The surface this antibody Fv covers runs from a cluster of loops, across a strand bearing an arginine, to the side of a helix. It belongs to a DsrH/TusB family sulfur metabolism protein from Gammaproteobacteria.

Target sequence: MILFNLINPAADLTELAQLCTPADTVLLRQDAVYLVLQPSLPFTCRVLALSSDLAWRNLAKPAHIQLINTQEWVQLTAAANKSILWR

Starting design: VH: EVQLLESGPGLVKPSQTLSLTCTVSGGSVSNIILVWSWIRQHPGKGLEWIGYITARGSTDYNPSLKSRVAMSVDTSKNQFSLTLSSVTAADTAVYYCARGLGQNWEDQIWGQGTLVTVSS VL: DIQMTQSPSSLSASVGDRVTIACRASQSVAFFLNWYQQKPGKAPKLLIYAASNLKSGVPSRFSGSGSGTDFTLTISSVRPEDFATYFCQQDFNTPLTFGQGTKVDIK

In silico complex, binder last:
Amino acid sequence: MILFNLINPAADLTELAQLCTPADTVLLRQDAVYLVLQPSLPFTCRVLALSSDLAWRNLAKPAHIQLINTQEWVQLTAAANKSILWR
Amino acid sequence: EVQLLESGPGLVKPSQTLSLTCTVSGGSVSNIILVWSWIRQHPGKGLEWIGYITARGSTDYNPSLKSRVAMSVDTSKNQFSLTLSSVTAADTAVYYCARGLGQNWEDQIWGQGTLVTVSS
Amino acid sequence: DIQMTQSPSSLSASVGDRVTIACRASQSVAFFLNWYQQKPGKAPKLLIYAASNLKSGVPSRFSGSGSGTDFTLTISSVRPEDFATYFCQQDFNTPLTFGQGTKVDIK
């Protein structure tokens, strides 16, 4: 499992969608948590979002994207084969 | 309401190829973000993931079956299919098709399952 | 491959009992652990995802806990409709793997 940390909502999602597989995970962090407002994202992998980044931006809990806390983020990062920062 | 229904022969002879089709209604196999999976359950035993296919044709198969498995998508019939070659009695199982395994957990859907018996 | 081991293989319970089922992974799966219920002749039904999240429509008497390698499904007060076989399943890595199942019978 590769963990892709998406931090820029303006990043080219098409390139990331082609690279990630259903066995991988995209974690929305920082301003990229604004992407939870879109009705769908182009990823076949799991999409998660950091709950503190939503709360700081006053974003409501989305029905379709699982939120994780900092402890779960630490567990996810430690378990991943690779953690990538996607700009 | 999306529904998945497995179809295929209930009886297959050893060394033949098992072919199963999953028909999707109320939704589309052409959805490029969903994965379409096959899972089987041996009599009185646990579940075994066979693999998935995406609308774009990307696949991942269980290494235990990879040499014998192929999957395909037919967008015109709104179906996805499984073939398993060179079957033996060990391939006797209930075969399920499913949508969304390992993805958005709230969108997961299973078919009802179909029993395939491999016997002379 | 990540092996999933459940315990016990079967148990008997009376209505109202607390039931606990354990699942152990051969390596860390973080929180990517799901629980399914299966009744005879039916497909598995997802109950718990990501270790502790209740799927929509699942009664609150079901709960999940754990992370890493050790996970637990708990039914706080068993009802007649809960007598079934339960499976854990990891979706951290492919191949996706299931525990061997735990049959919960009426005593």

The structures here are computed, so every effect on binding is a prediction rather than a measurement. Binder residues are labelled VH or VL and numbered sequentially along each chain; unlabelled residues are the target's. Each step is compared with the parent, the best design so far.

## Step 1: VH 33, VL 91

Q: What do VH I33M and VL D91H do?

A: Predicted affinity falls. Methionine trades isoleucine's contacts with P42 and F43 for L41, while histidine loses aspartate's salt bridge to R46. Either change could be responsible.

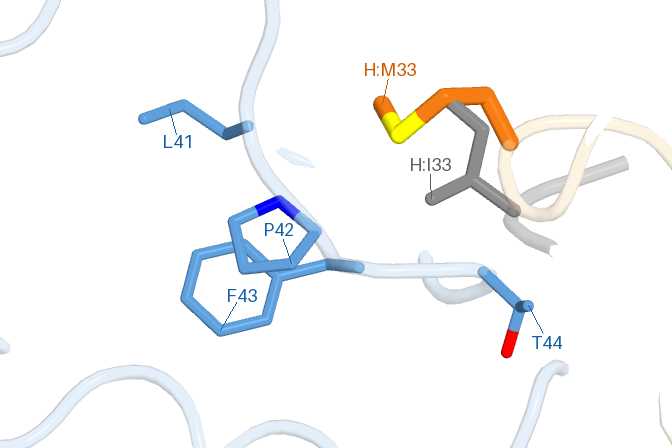
VH I33M near L41, P42 and F43, with the old side chain gray, the new one orange and target residues blue. Here and below, any dashes link polar atoms that lie close in one sampled model; the text follows the consensus of the predictions, so the two can differ.

## Step 2: VH 102, VL 92

Q: How do VH G102Y and VL F92L fare?

A: They bring a predicted gain and enter the parent. Tyrosine rests against P22 and A23, where glycine had a backbone hydrogen bond to R46. Leucine keeps phenylalanine's contacts with M1 and A79. Added packing or a better leucine fit may outweigh the contacts lost.

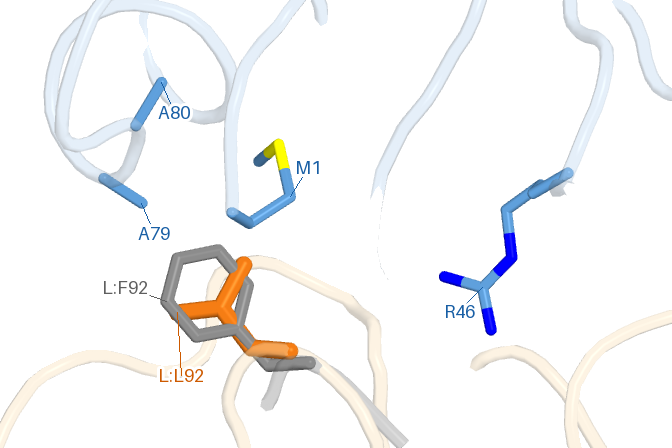
VL F92L beside M1, R46 and A79.

## Step 3: VH 35, VL 92

Q: What about VH V35I with VL L92V?

A: The pair ranks worse. VH 35 still meets P22, but the shorter valine at VL 92 hardly reaches M1 and A79, and VL N93 loses its hydrogen bond to the M1 backbone. This patch may need leucine's length.

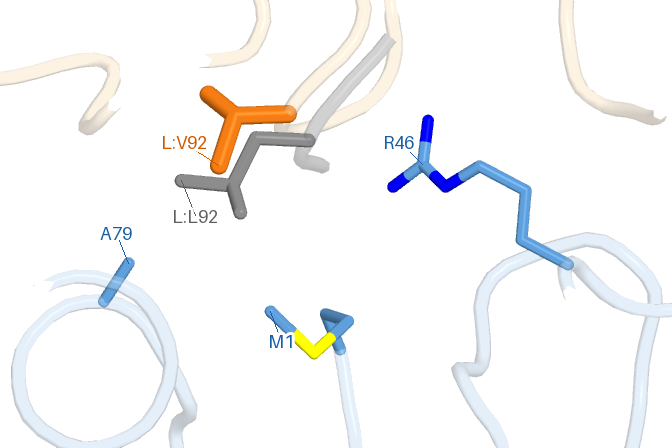
VL L92V near M1, R46 and A79.

## Step 4: VH 52, VL 53

Q: What follows from VH Y52W and VL N53I?

A: The result is a predicted loss. Tryptophan lies against P22 as tyrosine did, and isoleucine makes fuller contact with Q66, so the contacts offer no clear explanation.

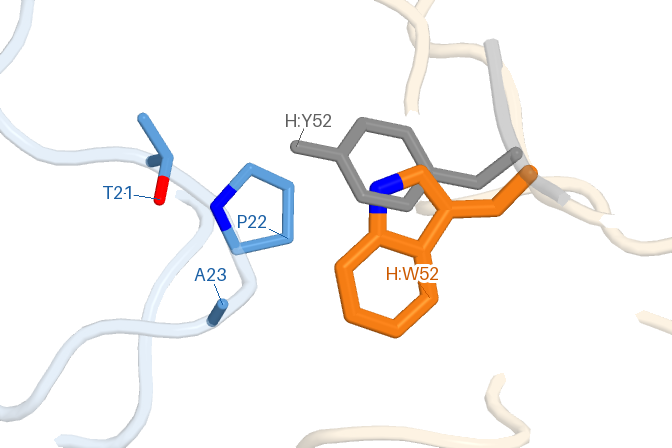
VH Y52W alongside T21, P22 and A23.

## Step 5: VH 35, VL 32

Q: How does VH V35L with VL F32Y compare?

A: It is expected to reduce affinity. Leucine retains P22, and tyrosine keeps R46 and L76 while adding a hydrogen bond to T25. However, VL N93 again loses its bond to M1. A new hydrogen bond may not repay the cost of stripping water from a hydroxyl.

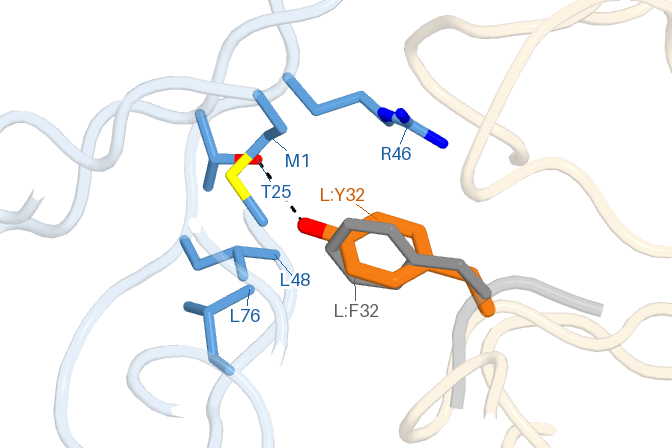
VL F32Y among T25, R46 and L76.

## Step 6: VH 54, VH 105

Q: What happens with VH T54I and VH W105F?

A: Predicted affinity rises, and both substitutions carry forward. Threonine only grazed P22, whereas isoleucine settles against T44, plausibly burying more nonpolar surface. Phenylalanine preserves the R46 contact with a smaller ring. Their contributions cannot be separated here.

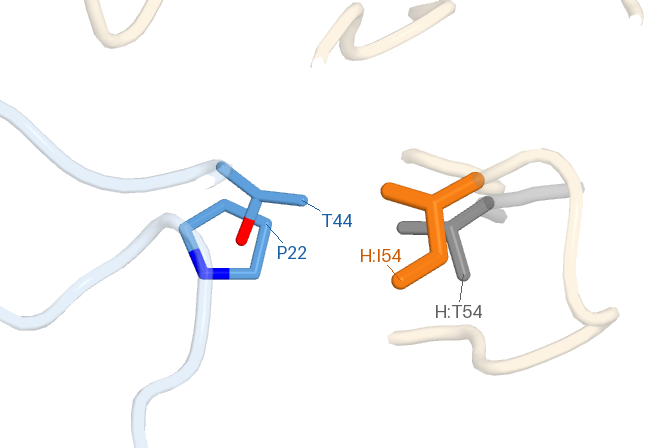
VH T54I near P22 and T44.

## Step 7: VH 102, VH 105

Q: Where do VH Y102E and VH F105V lead?

A: They cause a large predicted loss. The parent's rings cover P22, A23 and R46, and removing both may strip away too much packing. The variant cannot be placed reliably on the target, so its contacts are unknown.

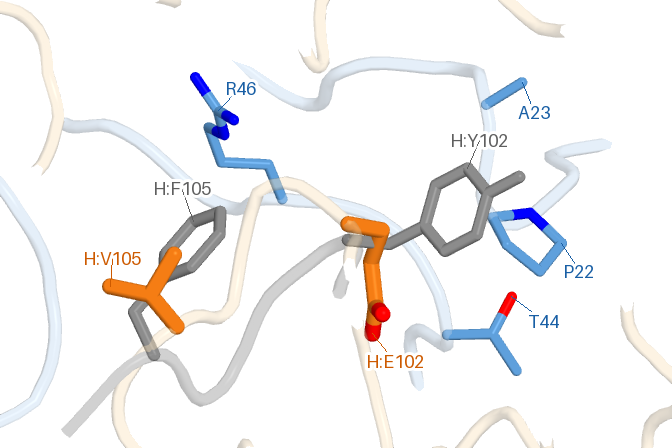
VH Y102E and VH F105V overlaid on the parent's pose, near P22, A23 and R46.

## Step 8: VL 50, VL 91

Q: What is the effect of VL A50H and VL D91L?

A: Predicted affinity is about level, and the parent stays. Histidine reaches Q66 with a hydrogen bond that alanine's side chain cannot make. Leucine exchanges the R46 salt bridge for a backbone hydrogen bond. These effects may cancel.

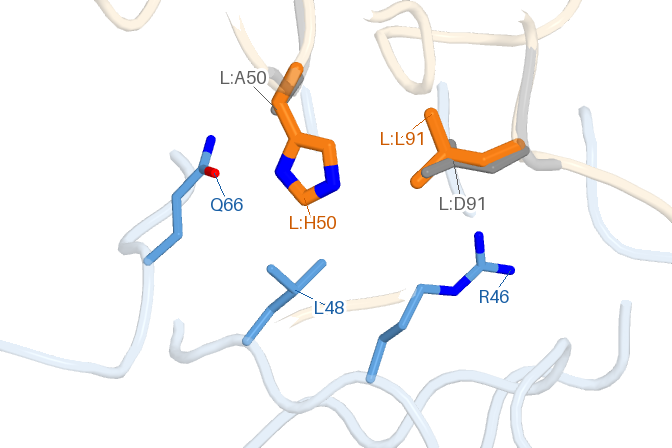
VL A50H and VL D91L with R46, L48 and Q66.

## Step 9: VH 52, VL 92

Q: How do VH Y52P and VL L92S fare?

A: The design ranks worse. Proline gives up tyrosine's hold on P22, and the small, polar serine only skims M1 and A79. Both nonpolar patches are left less covered, a likely cost.

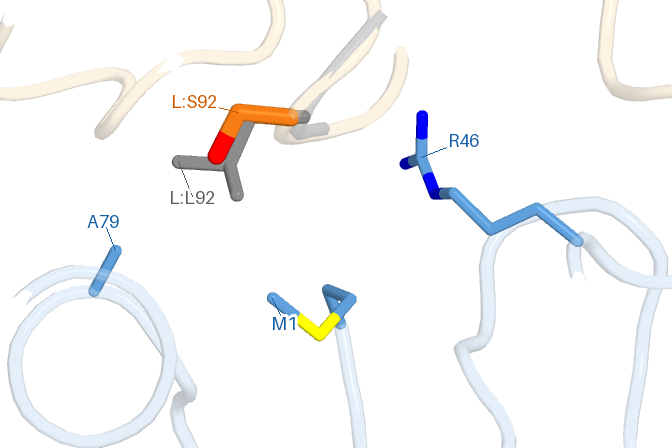
VL L92S beside M1, R46 and A79.

## Step 10: VH 33, VH 54

Q: What do VH I33N and VH I54T do?

A: Predicted affinity falls. Asparagine keeps P42 and bonds to the L41 backbone but loses F43, while threonine retreats from T44. The polar contact seems a poor exchange for the isoleucines' packing.

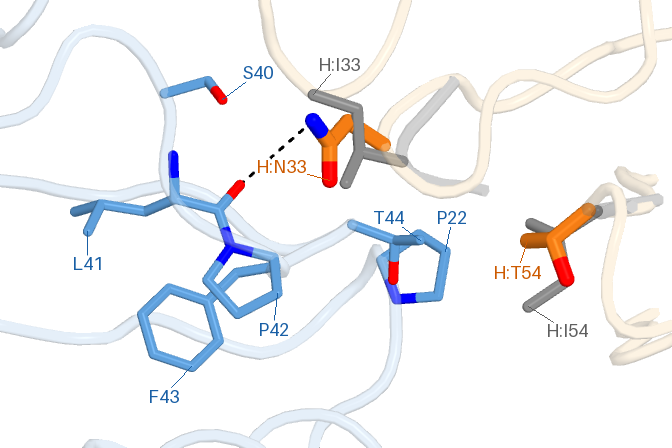
VH I33N and VH I54T near P22 and the loop from S40 to T44.

## Step 11: VH 100, VH 102

Q: What about VH G100N with VH Y102G?

A: This ranks better and becomes the parent. Glycine gives up P22 and A23 but forms a backbone-to-backbone hydrogen bond with V47. VH Q103 shifts from T44 and C45 toward S40 and L41, and VH I54 picks up P22.

VH 100 makes no lasting target contact before or after. Since the starting design had VH G102 without the V47 bond, the asparagine may help reshape the loop, though nothing isolates its effect.

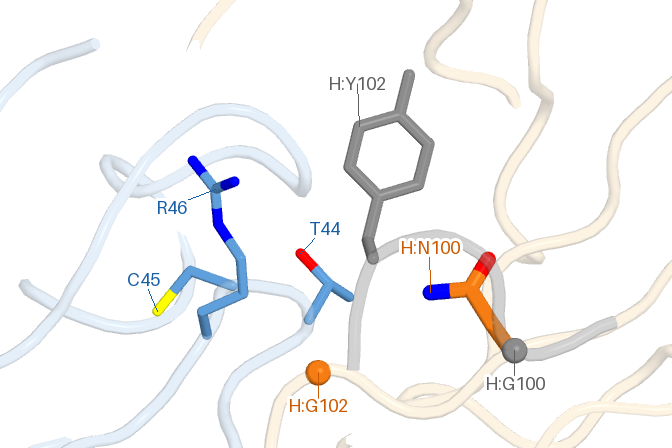
VH Y102G and VH G100N near T44, C45 and R46, with the old binder overlaid on the new pose.

## Step 12: VH 52, VL 49

Q: What comes of VH Y52L and VL Y49T?

A: They are expected to reduce affinity. Leucine still meets P22, and threonine drops a marginal Q66 contact. The cost may be indirect, as VH G102 loses its V47 bond, although VL D91 regains its salt bridge.

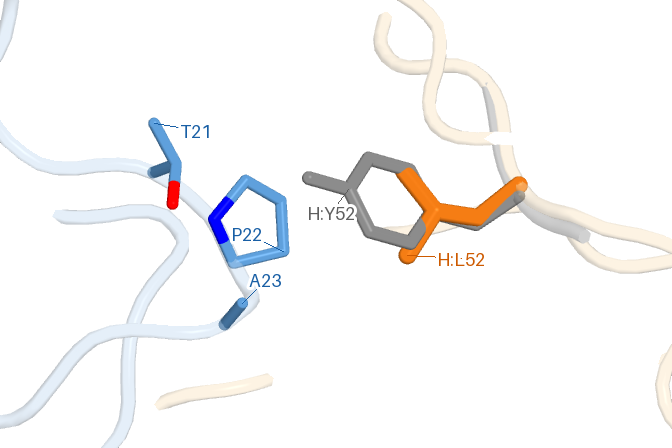
VH Y52L alongside T21, P22 and A23.

## Step 13: VH 32, VH 102

Q: How do VH I32R and VH G102R compare?

A: The ranking hardly moves, so the parent is kept. VH 32 only brushes T44 either way. At VH 102, arginine loses the V47 bond but bonds to the P22 backbone and lies along T44 and C45. Repulsion from nearby R46 may also offset those additions.

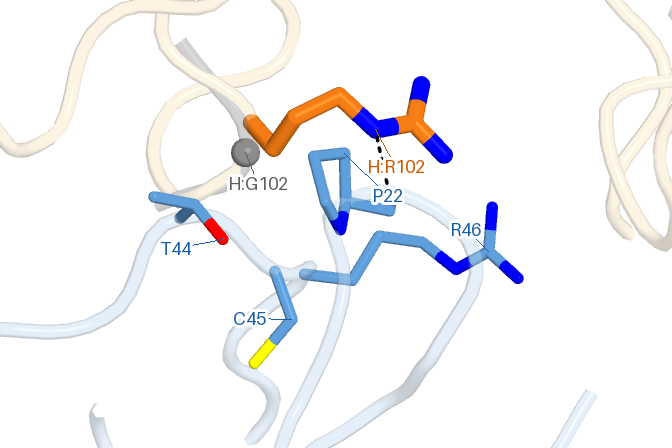
VH G102R among P22, T44, C45 and R46.

## Step 14: VH 33, VL 92

Q: What happens with VH I33T and VL L92F?

A: A predicted loss follows. Threonine holds P42 but not F43. Phenylalanine keeps M1 and A79 but lacks the backbone bond to R46 that leucine now makes. The V47 bond also disappears, leaving several possible causes.

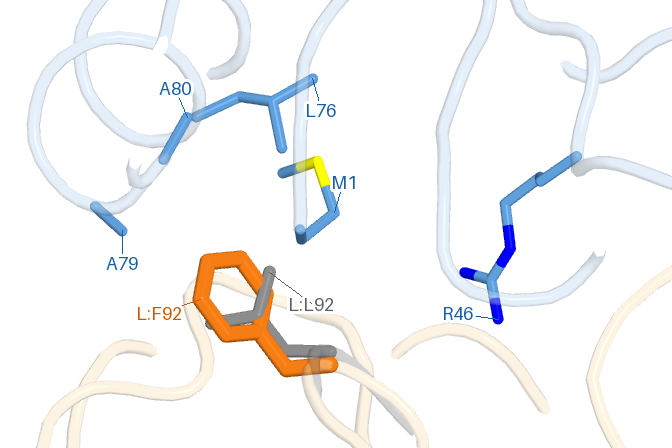
VL L92F near M1, R46, L76 and A79.

## Step 15: VL 91, VL 94

Q: Where do VL D91E and VL T94Y lead?

A: The variant ranks worse. Glutamate preserves the backbone bond to R46, and tyrosine reaches P22 and A23, where threonine made little contact. Meanwhile VL L92 loses M1, suggesting that the bulkier neighbors displace it.

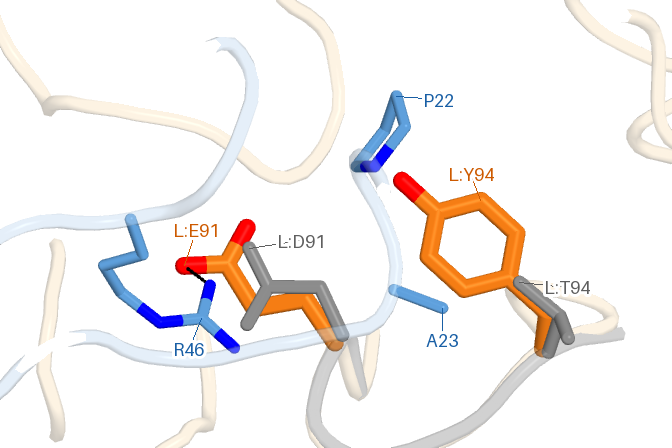
VL T94Y and VL D91E with P22, A23 and R46.

## Step 16: VL 31, VL 92

Q: What is the effect of VL F31W and VL L92H?

A: Predicted affinity falls sharply. Tryptophan keeps I68 and E72 but loses L48, and histidine retains only A79. VH G102 and VH Q103 also lose their bonds to V47 and L41, so a poor fit in VL may spread across the interface.

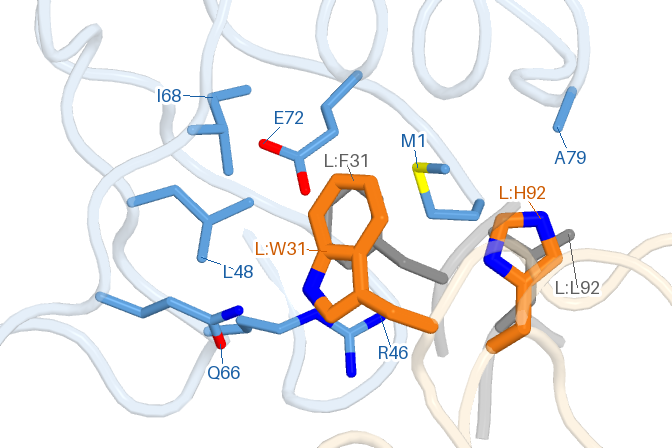
VL F31W and VL L92H near M1, L48, I68, E72 and A79.

## Step 17: VH 105, VL 92

Q: How do VH F105L and VL L92F fare?

A: The pair is expected to reduce affinity. Leucine at VH 105 fails to maintain the ring's contacts with R46, L48 and Q66, perhaps for lack of reach. VL F92 again touches M1 and A79 without the backbone bond to R46.

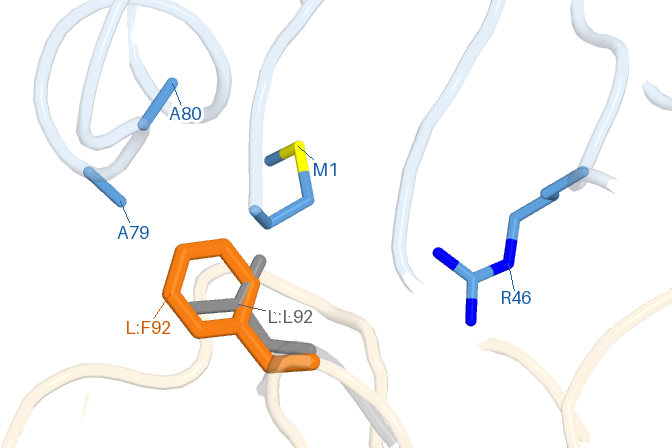
VL L92F beside M1, R46 and A79.

## Step 18: VH 33, VL 50

Q: What do VH I33V and VL A50P do?

A: Predicted affinity is essentially unchanged, and the parent stands. Valine covers both P42 and F43, apparently an adequate stand-in for isoleucine. Proline, like alanine, scarcely meets Q66.

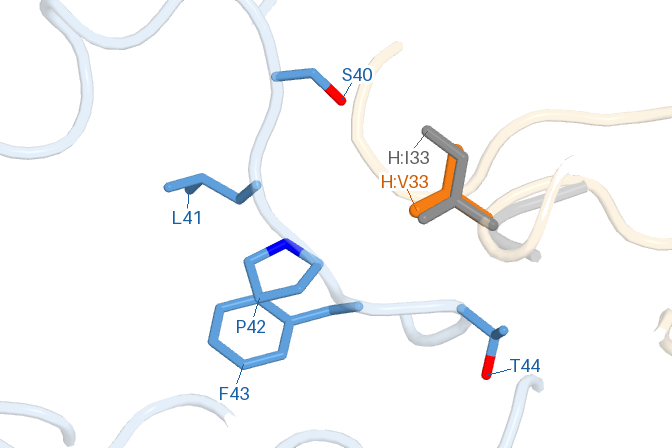
VH I33V near P42 and F43.

## The resulting design

The best design comes from step 11 and ranks far better than the start. It carries VH T54I, VH G100N, VH W105F and VL F92L, with VH 102 back at glycine.

Final sequence: VH: EVQLLESGPGLVKPSQTLSLTCTVSGGSVSNIILVWSWIRQHPGKGLEWIGYIIARGSTDYNPSLKSRVAMSVDTSKNQFSLTLSSVTAADTAVYYCARNLGQNFEDQIWGQGTLVTVSS VL: DIQMTQSPSSLSASVGDRVTIACRASQSVAFFLNWYQQKPGKAPKLLIYAASNLKSGVPSRFSGSGSGTDFTLTISSVRPEDFATYFCQQDLNTPLTFGQGTKVDIK

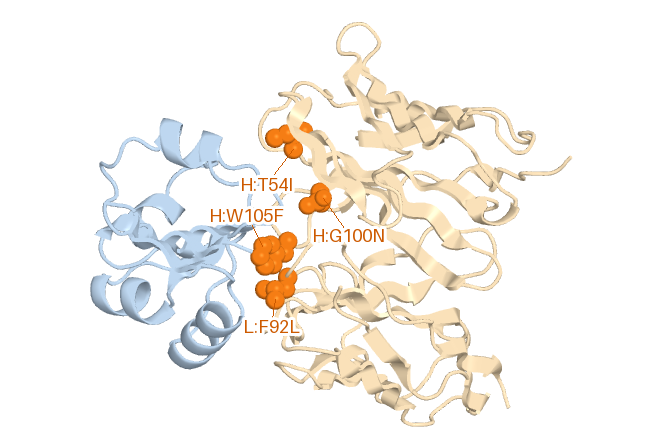
The final complex, with the target pale blue, the binder pale orange and side chains that differ from the start as orange spheres.

## What this target wants

The predictions favor closely fitted nonpolar side chains around a set of backbone hydrogen bonds. Because substitutions came in pairs, each preference is an inference.

On the target's loops, they favor isoleucine or valine at VH 33 to span P42 and F43, with VH V35, VH Y52 and VH I54 surrounding P22. Along the strand, VH G102 bonds to V47, VH Q103 ties into the adjoining loop, and phenylalanine at VH 105 covers R46, L48 and Q66. Toward the helix, they favor phenylalanines at VL 31 and VL 32 over L48, I68 and L76, and leucine at VL 92 against M1 and A79.

The predictions argue against polar residues at VH 33, small or polar ones at VL 92, replacing VH Y52, and removing the ring at VH 105. A salt bridge to R46 appears optional, since the final design has none, and extra polar contacts are poor grounds for giving up existing packing.